Engineer: The target is a surface antigen domain-containing protein from Ramlibacter: MQPLAWTLLAGLGVACPLAWSQGVRSAQDTPLAMFDDEDIRLMQGAIQQALDSGQRVEWRNDKTRSRGTATPSPAATENCRNLAVENRHKSKVGNMKYQFCKVDGTWKAVS

The starting minibinder is: MSKEELLKEMREFLEILEKAREEGKELSDFDLPSVKSQRIYAMVMEISPTAVNVDQQIEALKKLIEEVESQ

Predicted structure:
């Protein structure tokens, strides 16, 4: 994909691109690329806990200067929850939005 | 991490997705084998949050690989 199709200013003429530009620039520039194995386990645990409890969960790893939050909110369908995930590694920030639905006792990402 | 390490993780996860598709399965039918797979899955969901099945996840990951390779 040409970098110009993803230009830094592609969203200047459109009011809604803020969410679009926050989470997708380059895979190497996201906190996820910098997380160590423990960071990934902490992030996944926080996501699971947030989905199960319906409450915001935070995690932190001082070794890597990484942290994040998983914030659930109601979805239109009763067996589903929206999840906003913020990840940080030092000064880098990434944001993801998911919808999970519980199917056969397991949370599955559906959007 | 290095570009080559990232691409290696991405290609390994692509193999997992392609095997799942061959078997008519979704990721929810598998325990992901490593933390590296979980990292790449999270990246796919960050870039393509609407990729809800294996076919869509494969396409999203292929685009991600192409982007990294071009850098």
């Amino acid at each position: 994909m040409q970098p110009l199709a993803w230009t830094l200013l592609a969203g200047l003429g459109v009011a809604c691109p803020l969410a679009w530009s926050q989470g997708v620039r380059s895979a190497q520039d996201t906190p996820l690329a910098m997380f160590d194995d423990e960071d990934i386990r902490l992030m996944q645990g926080a996501i699971q806990q947030a989905l199960d409890s319906g409450q915001r969960v935070e995690w932190r790893n001082d070794k890597t200067r990484s942290r994040g939050t998983a914030t659930p909110s109601p979805a239109a369908t009763e067996n589903c929850r929206n999840l906003a995930v913020e990840n940080r590694h030092k000064s880098k920030v990434g944001n993801m939005k998911y919808q999970f639905c519980k199917v056969d006792g397991t949370w599955k990402a559906v959007s | 991490m290095s570009k080559e390490e990232l691409l290696k993780e991405m290609r390994e996860f692509l193999e997992i997705l392609e095997k799942a598709r061959e078997e008519g399965k979704e990721l929810s039918d598998f325990d992901l084998p490593s933390v590296k797979s979980q990292r790449i899955y999270a990246m796919v969901m960050e870039i393509s949050p609407t990729a809800v099945n294996v076919d869509q996840q494969i396409e999203a990951l292929k685009k991600l690989i192409e982007e990294v390779e071009s850098q």

Analyst: All structures and binding changes here are computed predictions, unconfirmed by measurement.

Engineer: Binder Ala42, in helix 2, touches target Leu32. True or false: A42I would boost predicted affinity.

Analyst: False; it drops sharply, and no reliable pose emerges. Isoleucine branches right beside the backbone, which may fit this spot poorly.

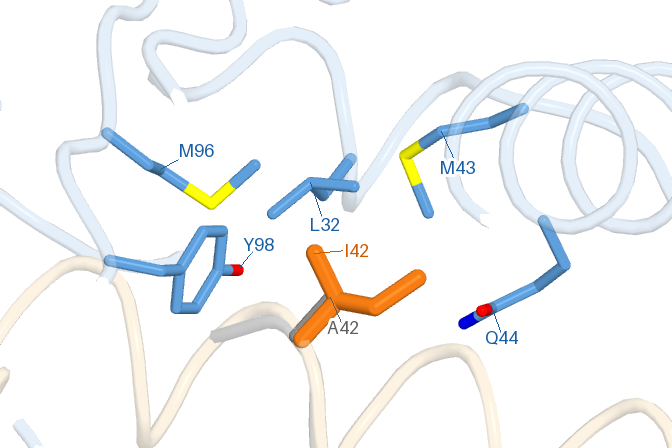
A42I overlaid on the parent's pose near target Leu32 and Met96, with the old side chain gray, the new orange and target residues blue. Throughout, dashed lines are the polar contacts of just the one model drawn; the description keeps to bonds found in a majority of the models.

Engineer: Lys3, in binder helix 1, grazes target Gln28. Will the modelled binding be less tight after K3Q?

Analyst: No, about equally tight. Glutamine also just brushes Gln28, so the charge probably matters little. Binder Glu46 picks up target Gly94 and Asn95, but the parent stays.

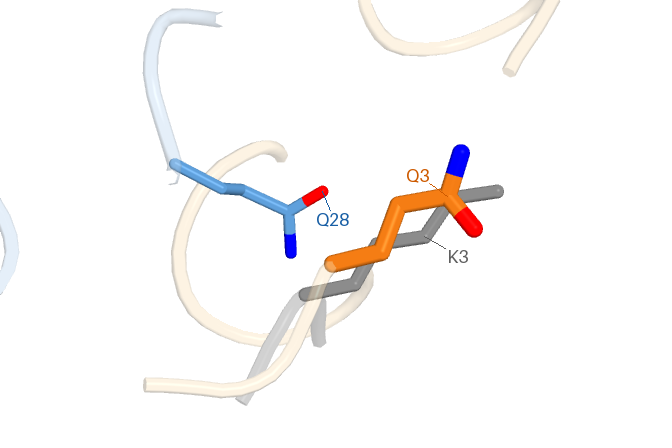
K3Q beside target Gln28.

Engineer: Tyr41, in binder helix 2, has only slight contact with target Ala109. Would ordering Y41L give me a better binder?

Analyst: No, a worse one is predicted, with no dependable pose. So faint a contact doesn't explain the loss.

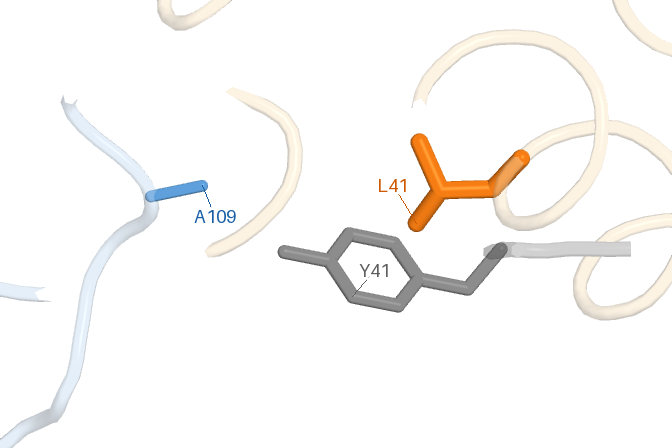
Y41L near target Ala109.

Engineer: Ile47, also in helix 2, has no lasting target contact. True or false: I47L would raise computed affinity.

Analyst: True, by a large margin. The pose shifts and leucine settles against target Ala27 and Thr30, while binder Glu46 gains target Gly94 and binder Val52 loses target Val110. Branching farther from the backbone probably lets leucine reach that patch. This variant becomes the parent.

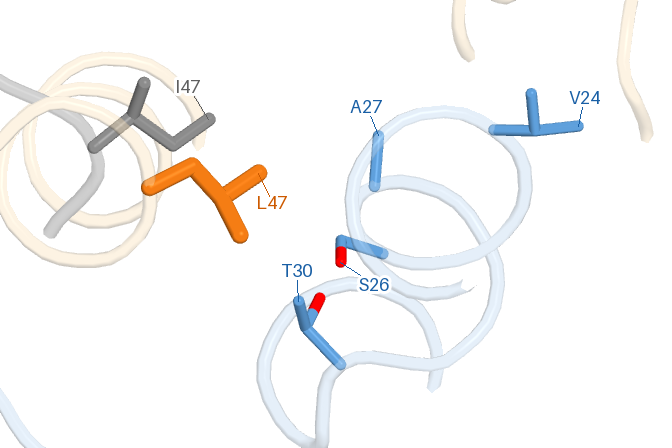
I47L with target Val24, Ser26, Ala27 and Thr30.

Engineer: Val35, in binder helix 2, rests on target Asp37, Ile40 and Arg41. Does V35P loosen the predicted binding?

Analyst: Yes, plainly. Proline keeps Asp37 and Ile40 but loses Arg41, perhaps because its ring covers less of that target helix.

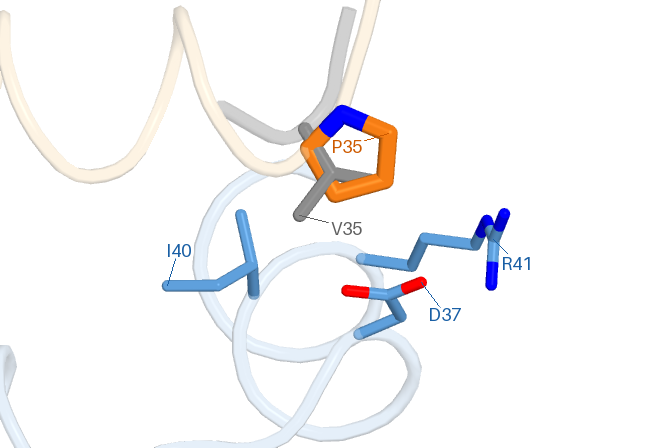
V35P facing target Asp37, Ile40 and Arg41.

Engineer: Binder Arg39, one turn along, hydrogen-bonds to the backbone of target Leu32 and Phe35 and lies against Leu32 and Ile40. Would R39L be a better binder to order?

Analyst: No, a far worse one is expected, and its placement is uncertain. Leucine's side chain cannot donate those hydrogen bonds, which likely anchor the helix.

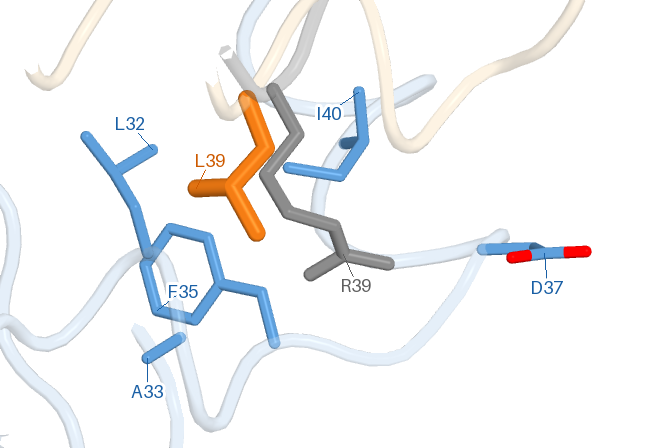
R39L overlaid on the parent's pose by target Leu32, Phe35 and Ile40.

Engineer: Glu46, in binder helix 2, contacts target Thr30, Gly94 and Met96. True or false: E46F would improve modelled affinity.

Analyst: False; it falls steeply, leaving no trustworthy pose. A rigid, nonpolar ring may be unable to follow the flexible glutamate between those residues.

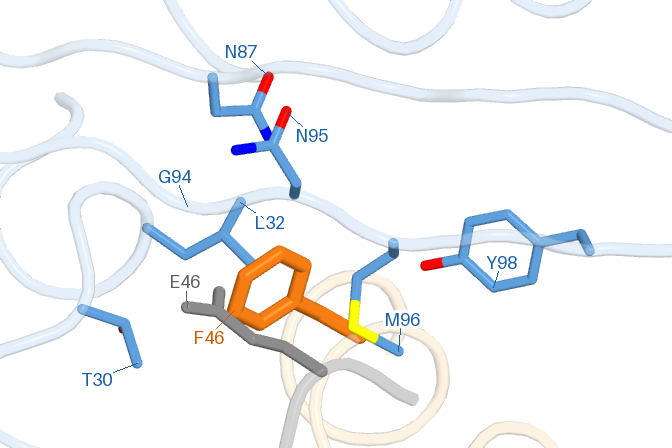
E46F among target Thr30, Gly94 and Met96.

Engineer: Binder Ala42 now touches target Leu32 and Met96. Will the target be held less tightly after A42R?

Analyst: Yes, much less tightly in the prediction. Arginine reaches target Leu32, Met43 and Tyr98, hydrogen-bonding to the tyrosine, while binder Glu46 loses target Thr30. Placing a charge in such greasy surroundings probably costs more than the bond repays.

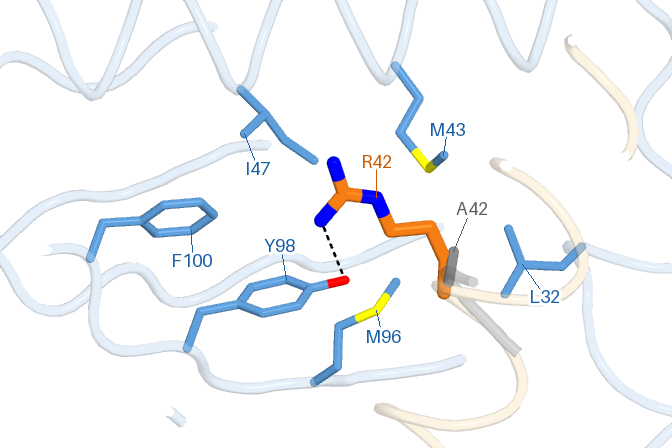
A42R with target Leu32, Met43, Met96 and Tyr98.

Engineer: Gln71, at the binder's C-terminus, skims target Gln28. Would ordering Q71Y get me a better binder?

Analyst: No, the predicted binding is far weaker. Tyrosine only grazes target Ser26 and Gln28, and these contacts don't account for the drop.

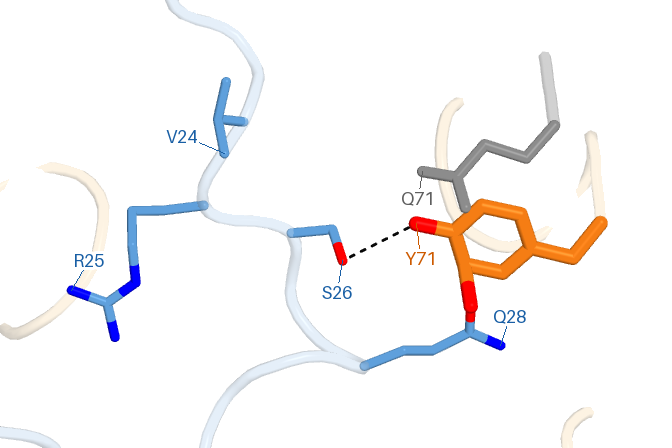
Q71Y near target Ser26 and Gln28.

Engineer: Back to binder Arg39 and its bonds to the backbone of target Leu32 and Phe35. True or false: R39S would lift predicted affinity.

Analyst: False; it goes down heavily, without a credible pose. Serine can hydrogen-bond but is presumably too short. Together with leucine's result, this suggests the site needs both reach and donors.

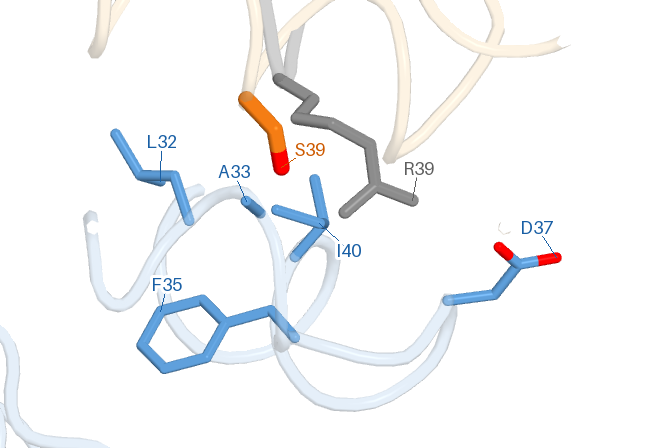
R39S overlaid on the parent's pose by target Leu32, Phe35 and Ile40.

Engineer: Binder Leu47 sits on target Ala27 and Thr30. Is binding expected to weaken with L47V?

Analyst: Yes, greatly. Valine merely brushes target Ser26, and binder Leu6 loses target Ala27. Like the original isoleucine, valine branches early and misses the patch, so shape seems to matter beyond hydrophobicity.

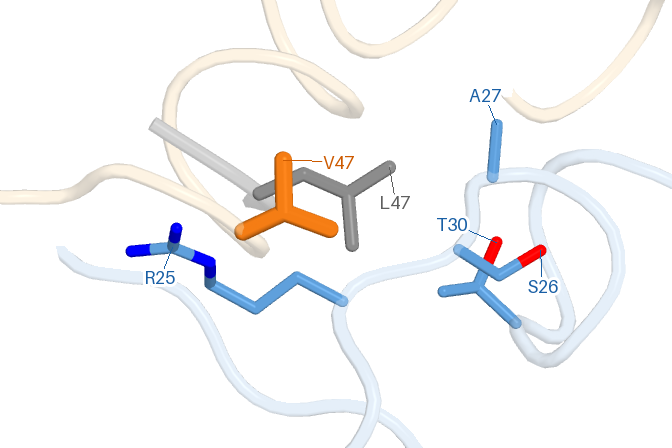
L47V with target Ser26, Ala27 and Thr30.

Engineer: Met45, in binder helix 2, leans on target Tyr98. Would ordering M45K give me something better than the parent?

Analyst: Yes, a better binder is predicted. Lysine lies along target Met96 and Tyr98 and hydrogen-bonds to the backbone of Ser111, while binder Asp29 gains a hydrogen bond to Tyr98. Its carbon chain likely stands in for methionine's, with the amine adding a polar tie. This is the new parent, carrying I47L+M45K.

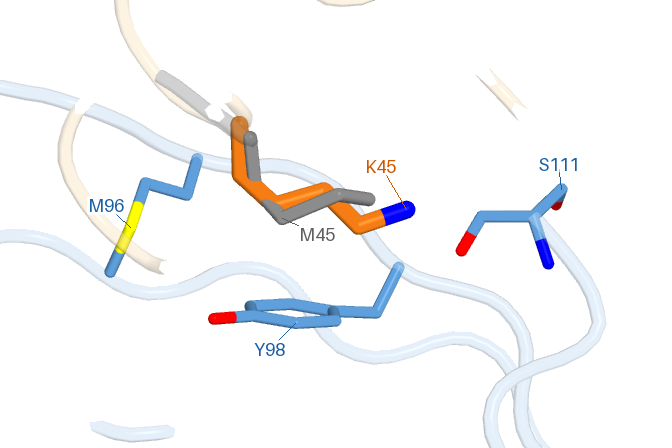
M45K with target Met96, Tyr98 and Ser111.

Engineer: Binder Val35 still meets target Asp37, Ile40 and Arg41. True or false: V35P would boost computed affinity in this parent.

Analyst: False; it drops a long way. Proline again loses Arg41. Binder Arg39 gains a salt bridge to target Asp37, but binder Met1, Asp29 and Phe30 lose links to target Ala33, Tyr98 and Gln48, respectively. The rigid ring may disturb how the whole binder sits.

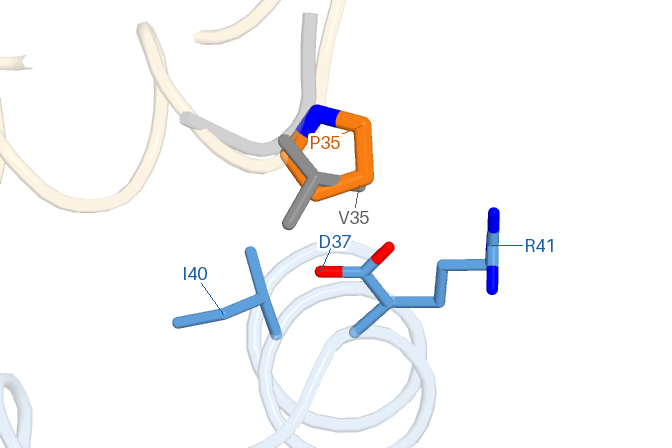
V35P beside target Asp37, Ile40 and Arg41.

Engineer: Ser70, in binder helix 3, makes no consistent target contact. Will S70A loosen the modelled binding?

Analyst: No, it stays about level. Alanine also stays clear of the target, which probably explains it. The parent is unchanged.

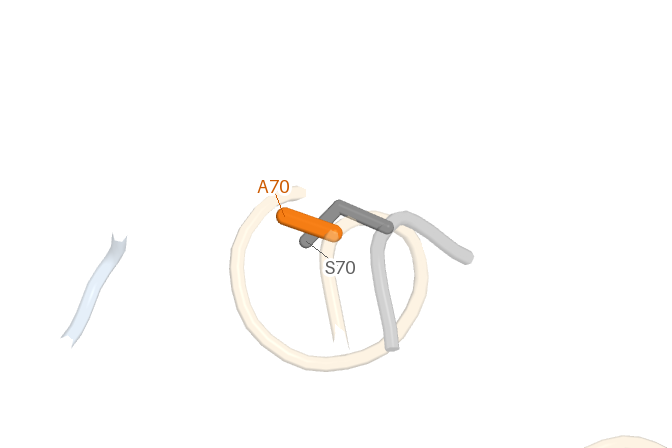
S70A, with no target residue close enough to draw.

Engineer: Binder Glu46 now forms a salt bridge with target Arg25, besides touching Thr30, Gly94 and Met96. Would E46W be a better binder to order?

Analyst: No, a much poorer one is predicted, with no convincing pose. Like phenylalanine, tryptophan removes the charge and adds a bulky ring, and either change could be responsible.

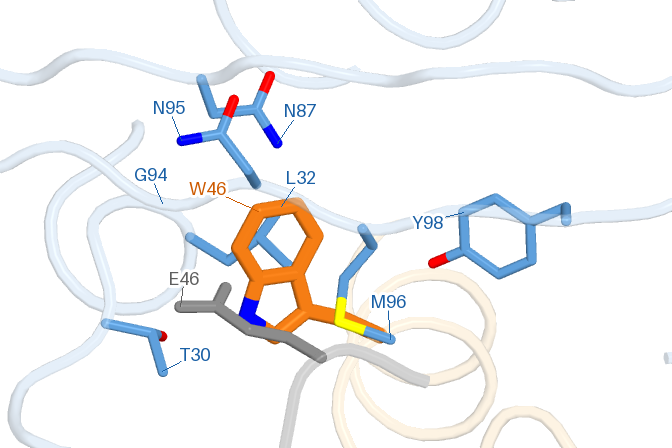
E46W among target Thr30, Gly94 and Met96.

Engineer: The binder's Met43, in helix 2, covers target Leu32 and Ala33. True or false: M43D would increase predicted affinity.

Analyst: False; it plunges, and the pose is unresolved. Aspartate probably puts a short, charged group against a nonpolar surface that cannot replace its water.

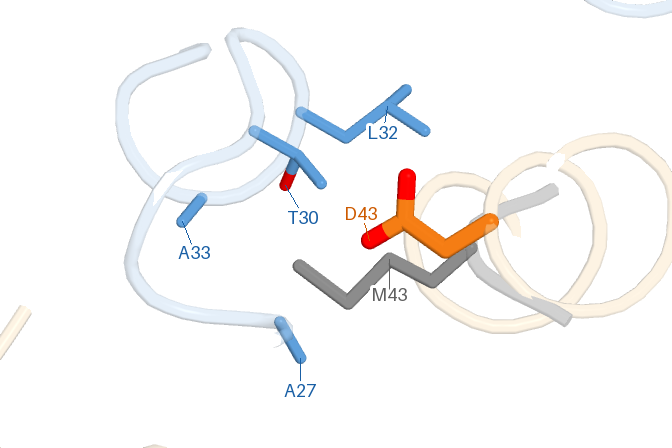
M43D overlaid on the parent's pose near target Leu32 and Ala33.

Engineer: Binder Ala42 still rests against target Leu32 and Met96. Will the target be bound less tightly after A42Y?

Analyst: No, about equally tightly by prediction. Tyrosine touches target Leu32, Met43, Ile47 and Met96 and hydrogen-bonds to Gln44, as do binder Asp29 and Gln38. However, binder Met1 loses its bond to target Ala33, and binder Val68 leaves target Gln28, so gains and losses may cancel. Size alone therefore seems not to explain the isoleucine and arginine results. The parent stays.

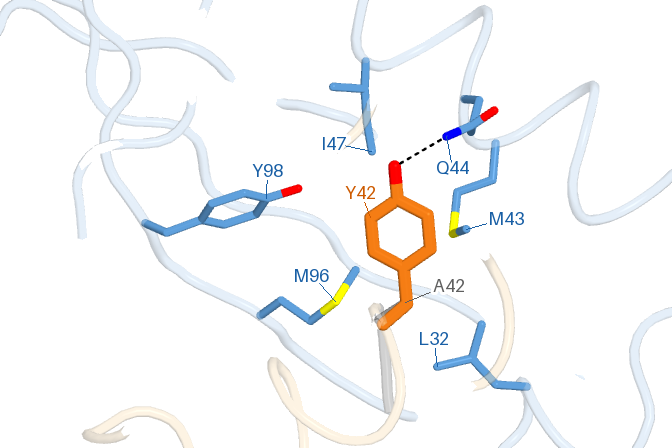
A42Y with target Leu32, Met43, Gln44, Ile47 and Met96.

Engineer: Binder Tyr41 now lightly touches target Tyr98 and Ala109. Would ordering Y41L improve on this parent?

Analyst: No, it is expected to bind far worse. Leucine keeps no stable target contact, and binder Asp29 loses its hydrogen bond to target Tyr98. Since both parents suffer, the ring may support neighboring binder residues, though that is uncertain.

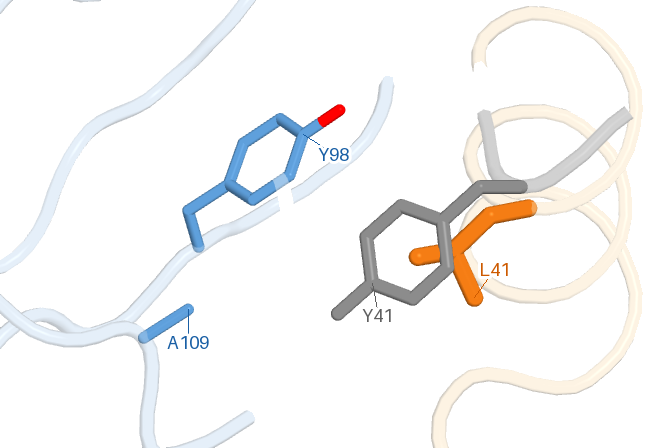
Y41L near target Tyr98 and Ala109.

Engineer: Which design is best overall?

Analyst: I47L+M45K, predicted to bind far better than the start, with a confidently modelled interface: MSKEELLKEMREFLEILEKAREEGKELSDFDLPSVKSQRIYAMVKELSPTAVNVDQQIEALKKLIEEVESQ

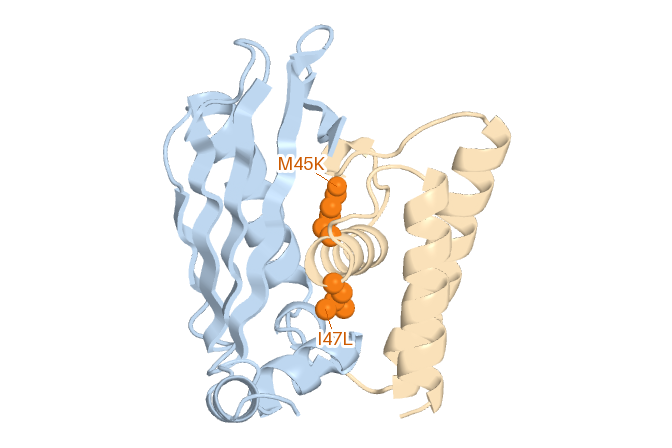
The final complex, with the target pale blue, the binder pale orange and the mutated side chains as orange spheres.

Engineer: What does this target want from a binder?

Analyst: The predictions favor an interface carried by binder helix 2. They favor valine at 35 against the target's helix, arginine at 39 to reach the backbone of target Leu32 and Phe35, and nonpolar methionine at 43 over target Leu32 and Ala33. Position 42 takes alanine, or tyrosine without gain. Lysine suits 45, combining nonpolar contact with a bond to target Ser111. Glutamate suits 46, near target Arg25, and leucine suits 47, on target Ala27 and Thr30.

In the preceding binder loop, Asp29 bonds to target Tyr98, Phe30 nestles among target Ile47, Phe100 and Trp107, and Asp31 pairs with target Lys108, though no variant tests these positions directly.

The predictions disfavor proline at 35, leucine or serine at 39, isoleucine or arginine at 42, aspartate at 43, large rings at 46 and early-branching side chains at 47. They also favor keeping binder Tyr41 and Gln71, however slight their contacts look.